# Fitting a minibinder to a strand of a Bacillus hydrolase

A phenylalanine sat at the heart of this site, on a strand of a hydrolase from the Bacillus subtilis group. A 93-residue minibinder was modelled with its strand 1 paired against that strand and its helix 2 lying across the neighbouring surface. All structures and changes in binding described here came from computation, and none was checked by measurement.

Target sequence: MIERLPFDIGDTYAFGDGLNDLQMIEYVGTVVAMGNAVPELKEIADFVTKPVDEDGIAYAVKELGLLK

Starting binder sequence: SNYFSITLIMQKGKLSLSLNMFTGGKSINLFLNADDDDGEKEVKKAFKEAIKIVEEAKKKEGSSKEIDRSLKSLESMNSVMLELLKEMKEEAQ

A model of the two together, with the target as the first chain:
């Protein structure tokens, strides 16, 4: 069954590093796991980026085409 | 347990952020909509306050790898939000 969303899911991105993120990330179009994230999150992520200590958020945002 | 979760929604001329973080015994919940002339000011103010909370936790409980990582996450996301907002405003012109 496909649930109707209130907005375009393709415009939604989630970034996380822990198990709590498994629940929230199911409701976004793109899941990004930090390089320092737990293995469980990395397995379901659409993109695994560098650790937060290595500018992983900025790297992911550029690689996903959100910044030039 | 320490964690962070960031949800970013990007639409034409609009940038929304939901940030949830637990670190240093503190819960930080931040929600931003940056879709007006004061968007940069609102982003800077919100992240400055969040960073202050984590820095106070660091002073009280001492330095840790997890608290330092939390500070870097907030600082990095602040910079990314400002850059995203700038590019979105430029594309709207």
């Amino acid at each position: 069954m496909i649930e109707r969303l209130p907005f375009d899911i393709g415009d939604t991105y989630a970034f996380g590093d822990g198990l709590n993120d498994l629940q929230m990330i199911e409701y976004v179009g793109t899941v990004v796991a930090m390089g320092n994230a737990v293995p469980e999150l990395k397995e379901i992520a659409d993109f695994v980026t560098k650790p937060v200590d290595e500018d992983g958020i900025a790297y992911a945002v550029k690689e996903l085409g959100l910044l030039k | 347990s320490n964690y962070f979760s960031i949800t970013l929604i990007m639409q034409k001329g609009k940038l929304s952020l939901s940030l949830n973080m637990f670190t240093g015994g503190k819960s930080i919940n931040l929600f931003l909509n940056a879709d007006d002339d004061d968007g940069e000011k609102e982003v800077k103010k919100a992240f400055k306050e969040a960073i202050k909370i984590v820095e106070e936790a660091k002073k009280k409980e001492g330095s840790s790898k997890e608290i330092d990582r939390s500070l870097k996450s907030l600082e990095s996301m602040n910079s990314v939000m400002l850059e995203l907002l700038k590019e979105m405003k430029e594309e709207a012109q």

That phenylalanine, the target's F15, was touched by binder residues F4, I6 and L8. The backbones of binder I6, L8 and M10 hydrogen-bonded to target F15, Y13 and D11, respectively. Every mutation below was made in the binder, and each mutant was built on and compared with the incumbent, the best design up to that point.

## Around the target's C-terminal leucines

L84W enlarged a helix 2 leucine that rested against the target's L66 and L67. The mutant was predicted to bind more weakly. Tryptophan kept only L67, while binder I6 lost touch with target F15 and binder V80 with target A58. The bulky ring probably disturbed the fit beyond its own position.

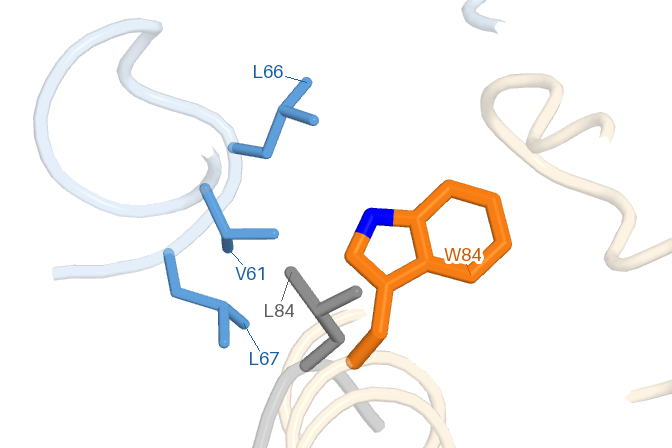
L84W near target V61, L66 and L67, with the old side chain in gray, the new one in orange and target residues in blue. In every panel, a dashed line is a polar contact in that particular model; a bond that most other predictions lack is treated as absent in the text.

M10N replaced a strand 1 methionine whose side chain lay on target L66. Predicted binding was worse. Asparagine preserved the backbone pairing with target D11 and hydrogen-bonded to the backbone of target F7 and D8, but it left L66, and other contacts shifted. A short polar group seemed a poor substitute for a long chain covering a leucine.

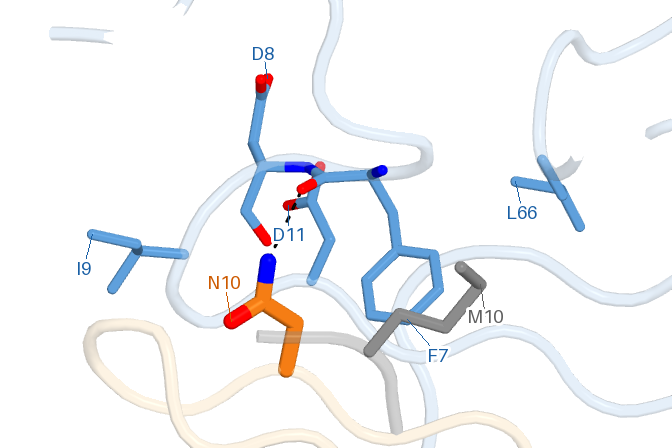
M10N with target F7, D8, I9, D11 and L66.

Y3F+L84R removed the hydroxyl from a tyrosine touching target N20 and put a charge where leucine had met target L66 and L67. This mutant was predicted to bind far more weakly, and it could not be placed reliably on the target. Arginine among leucines was a plausible cause, but the effects of the two mutations could not be separated.

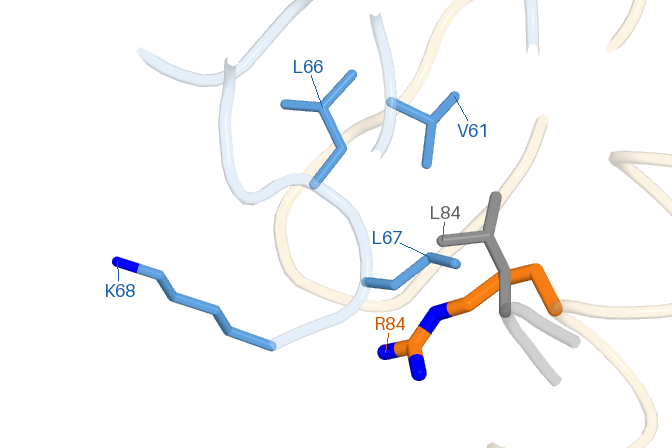
L84R with target V61, L66, L67 and K68.

## The middle of strand 1 and the helix alongside

T7I altered a threonine that only grazed target Y13, A14 and V28. The mutant was predicted to bind more tightly and became the incumbent. Isoleucine packed against V28, although binder Y3 and R69 lost contact with target N20 and N36, respectively. Like threonine, isoleucine has a branched shape that suits strands, and its larger nonpolar surface probably matched the valine better.

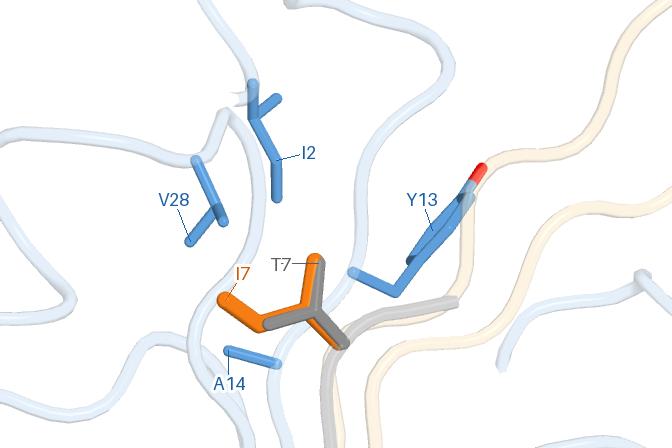
T7I with target I2, Y13, A14 and V28.

S76Q lengthened a helix 2 serine that had skimmed target I57 and A58. Predicted binding hardly changed, and serine stayed. Glutamine lay against target D55 and I57 and hydrogen-bonded to the backbone of V52 and I57. Such bonds may do little more than repay the cost of taking polar groups out of water.

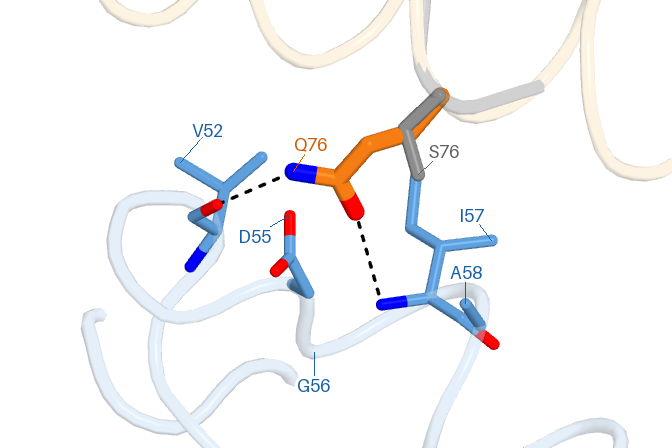
S76Q with target V52, D55, G56, I57 and A58.

One helical turn away, S73A took the hydroxyl off a serine at the fringe of target V52 and I57. This design was predicted to bind better, so A73 joined I7 in the incumbent. Alanine made equally faint contact, and binder R69 regained target N36. The contacts explained little, though alanine's preference for helices may have helped.

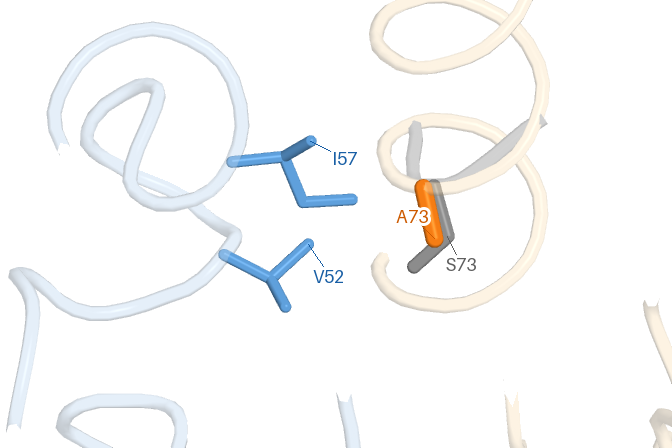
S73A with target V52 and I57.

I6V+S76E shortened the isoleucine on target F15 and made an acid of the serine, which by then rested on target I57. The pair was predicted to bind worse. Valine kept both its packing and its backbone bond with F15. Glutamate hydrogen-bonded to the backbone of target G56, I57 and A58 but came close to the negatively charged D55, and binder F4 lost its packing on target F15 and D17. Repulsion would fit with the harmlessness of uncharged glutamine here, although valine could have shared the blame.

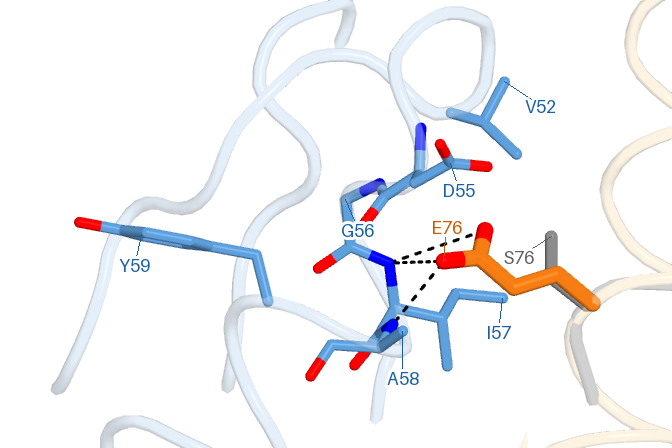
S76E with target V52, D55, G56, I57, A58 and Y59.

## The target's loops and the flanks of the strand

F4H changed a phenylalanine nestled among target F15, D17, M34 and V52, with a backbone hydrogen bond to D17. Weaker binding was predicted. Histidine added a hydrogen bond to D17 but gave up the three hydrophobic partners, and binder I7 came off target V28. A polar ring apparently suited this largely nonpolar spot poorly.

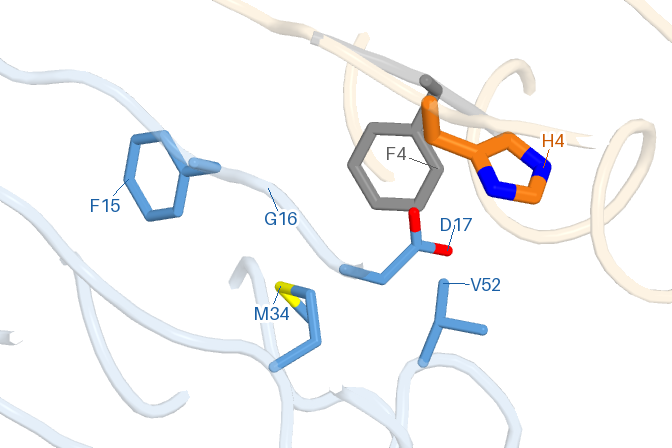
F4H with target F15, G16, D17, M34 and V52.

R69Q removed the charge from a helix 2 arginine that touched target N36 and formed a salt bridge with target D53. The mutant was predicted to bind about as well as the incumbent and was not kept. Glutamine hydrogen-bonded to D53 and leaned on V52, suggesting that the salt bridge was replaceable.

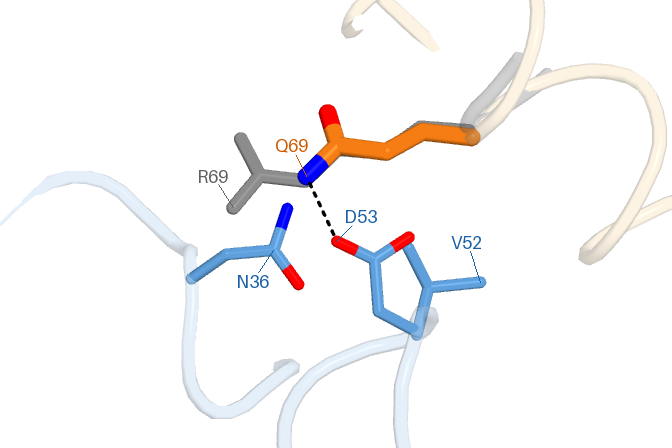
R69Q with target N36, V52 and D53.

F4Y added just a hydroxyl to the ring among target F15, D17, M34 and V52. It was predicted to bind more weakly. Tyrosine still touched D17 and M34, but it lost F15, V52 and the backbone hydrogen bond. As with histidine, a polar group seemed unwelcome here.

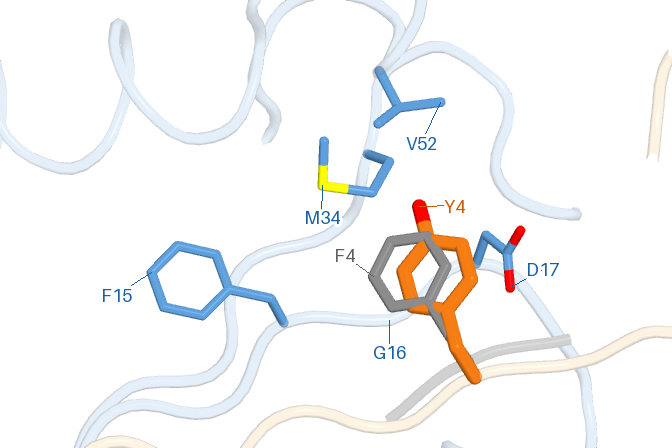
F4Y with target F15, G16, D17, M34 and V52.

I7F+E87D enlarged the isoleucine on target V28 and shortened a glutamate that lay on target L67 and K68 and hydrogen-bonded to the K68 backbone. No real change in binding was predicted, and neither mutation was retained. Phenylalanine reached target A14 and M24 as well as V28, while aspartate kept the hydrogen bond without the packing. Either both mutations mattered little or a gain offset a loss.

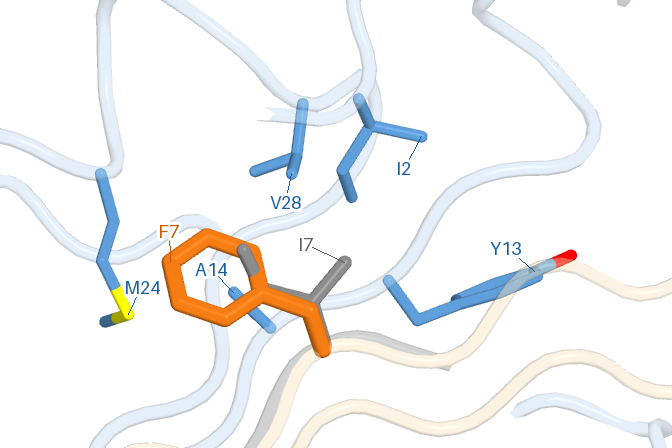
I7F with target I2, Y13, A14, M24 and V28.

V80K introduced a charge where valine met A58 and V61 of a target helix. The mutant was predicted to bind worse. Lysine touched the same residues, and binder M77 gained contact with target F15, so lost contacts did not account for the result. A long, charged side chain was probably costly to accommodate on this nonpolar surface.

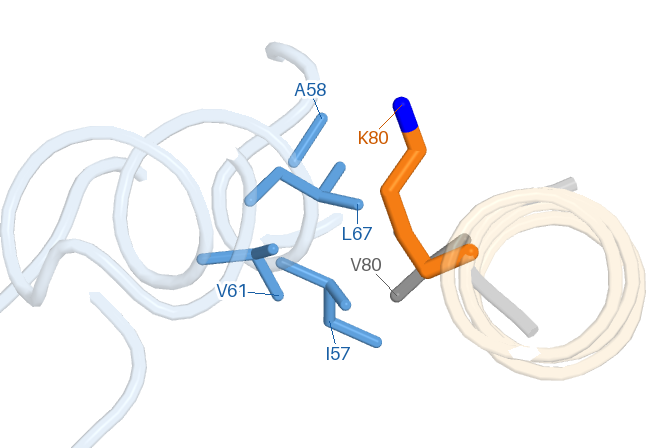
V80K with target I57, A58, V61 and L67.

## The ends of strand 1

S5L+M10K replaced a serine hydrogen-bonded to target D21 and the methionine on target L66. Together they were predicted to bind more tightly, and both entered the incumbent. Leucine traded the hydrogen bond for packing on target I25. Lysine, unlike asparagine earlier, held on to L66, presumably through its long hydrocarbon stem, and it stayed paired with D11. Binder F4 gained a backbone-to-backbone bond with target D17 and contact with I57, while binder L8 settled onto target F15. The strand may have seated better as a whole, but neither mutation could be credited alone.

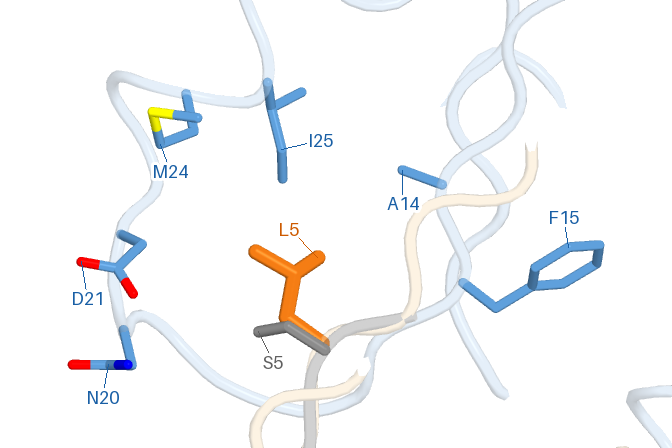
S5L with target A14, F15, N20, D21, M24 and I25.

F4L removed the ring that now touched target F15, G16, D17, M34, V52 and I57. Predicted binding was roughly the same, and phenylalanine remained. Leucine kept a backbone hydrogen bond to D17 but none of that packing, and binder L5 moved from target I25 to D21 and M24. The contacts did not explain this tolerance. Set beside histidine and tyrosine, which were tried on an earlier incumbent, it suggested that being nonpolar mattered more than being aromatic.

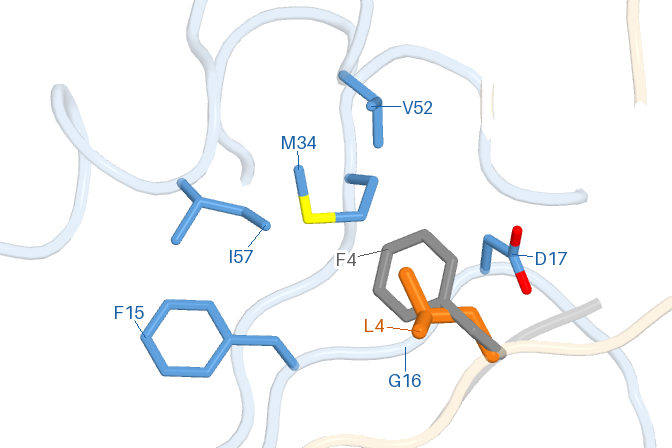
F4L with target F15, G16, D17, M34, V52 and I57.

Y3Q exchanged the tyrosine lying on target N20 for a flexible amide. The mutant was predicted to bind neither better nor worse and was set aside. Glutamine touched target G18 and hydrogen-bonded to N20, while binder F4 lost target I57. This end of the strand appeared to have no particular need for a ring.

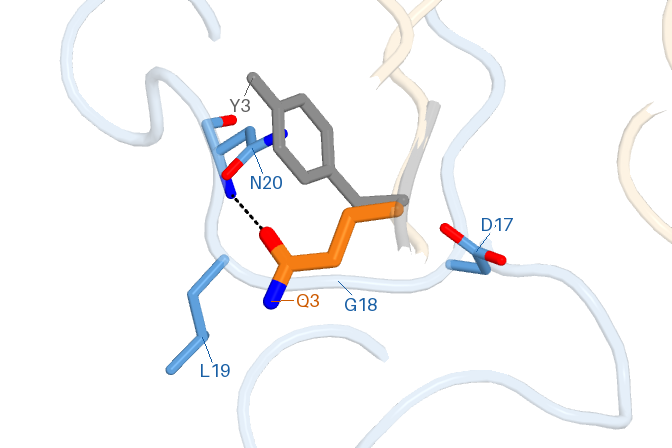
Y3Q with target D17, G18, L19 and N20.

## Along helix 2

V80L+L84I reshaped the valine on target A58 and V61 and the leucine on target L66 and L67. The combination was predicted to bind more weakly. L80 touched V61 and L67 but left A58, and I84 kept only L67. On the strand, binder I6 and L8 lost their packing on target F15, and F4 lost target I57. Shape seemed to matter even among hydrophobic residues, though either mutation could have been responsible.

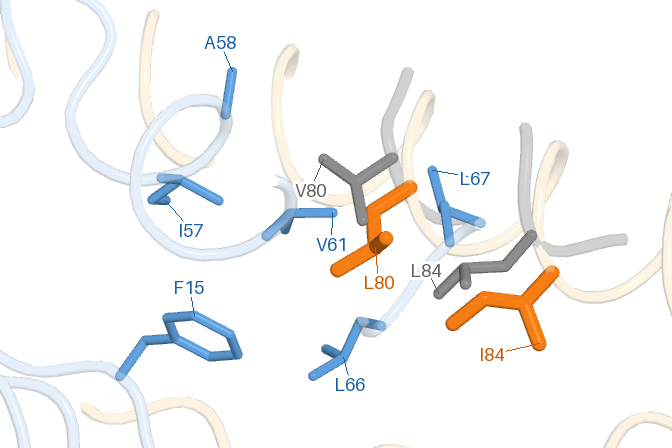
V80L+L84I with target F15, I57, A58, V61, L66 and L67.

R69E reversed the charge of the arginine that touched target N36 and paired with D53. Binding was predicted to be much the same, and arginine stayed. Glutamate rested on target V52 with its charge near D53. Together with R69Q, this implied that charge counted for little here, perhaps because water screened it.

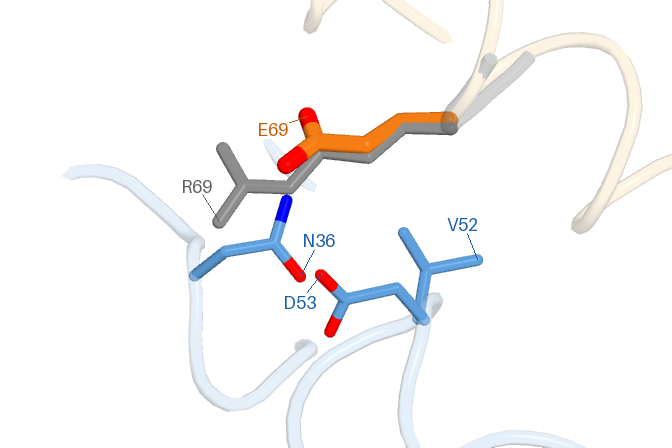
R69E with target N36, V52 and D53.

E87K made the opposite reversal at the glutamate touching target L67 and K68. The mutant was predicted to bind on a par with the incumbent and was not adopted. Lysine merely brushed L67, the hydrogen bond to the K68 backbone vanished, and binder E91 lost its salt bridge with K68. These polar links to the target's tail apparently contributed little.

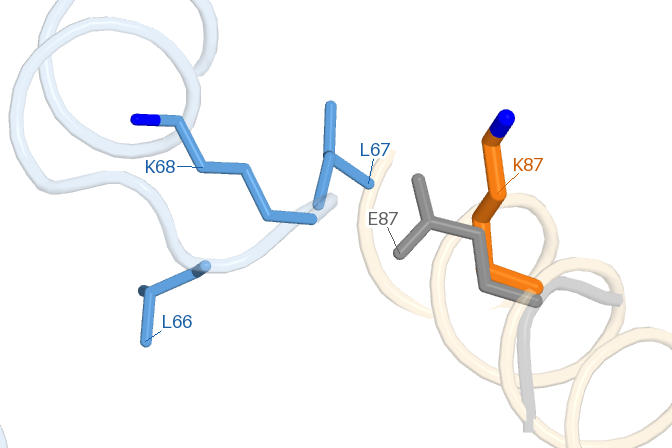
E87K with target L66, L67 and K68.

V80Y placed a large ring where valine met target A58 and V61. Worse binding was predicted. Tyrosine reached target F15, V61, L66 and L67 and hydrogen-bonded to the L66 backbone, but binder I6 and L8 lost their packing on F15, and F4 lost target I57. The same losses had accompanied V80L+L84I, suggesting that extra bulk on the helix came at the strand's expense.

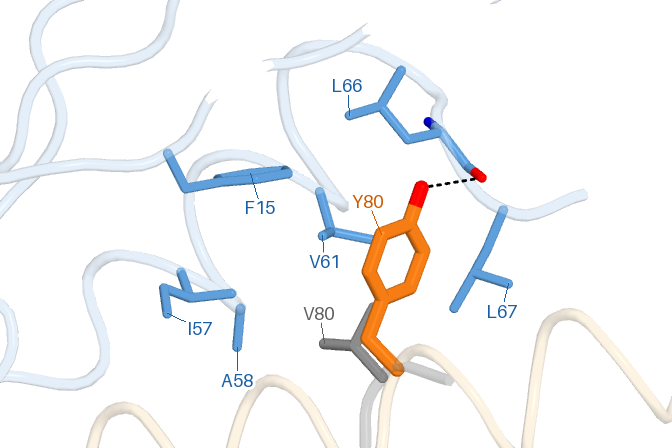
V80Y with target F15, I57, A58, V61, L66 and L67.

## The interface as a whole

The best design carried S5L+T7I+M10K+S73A. It was predicted to bind far more tightly than the starting binder, and its interface was modelled with confidence.

Final binder sequence: SNYFLIILIKQKGKLSLSLNMFTGGKSINLFLNADDDDGEKEVKKAFKEAIKIVEEAKKKEGSSKEIDRSLKALESMNSVMLELLKEMKEEAQ

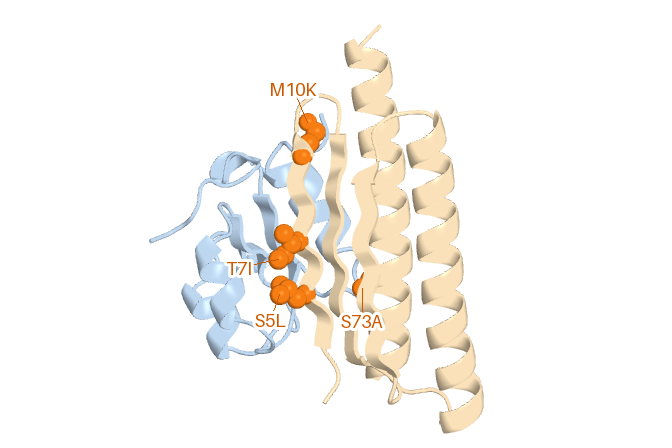
The final complex, with the target in pale blue, the binder in pale orange and side chains that differ from the start as orange spheres.

The predictions favored a binder strand paired with target D11, Y13, F15 and D17 and lined with nonpolar side chains: phenylalanine or leucine at binder position 4, I6 and L8 on target F15, and isoleucine at 7 against target V28. Leucine at 5, facing target I25, was favored in combination with lysine at 10, a position that seemed to need a chain long enough to reach target L66.

On helix 2, they favored alanine at 73, compact valine at 80 against target A58 and V61, and leucine at 84 across target L66 and L67. Binder positions 3, 69 and 87 accepted different polar residues without predicted gain, and extra side-chain hydrogen bonds brought no evident benefit. The changes to avoid, as modelled, were polar rings at 4, a short polar residue at 10, added bulk or charge at 80, tryptophan at 84 and, less certainly, arginine at 84 or an acid at 76 beside target D55.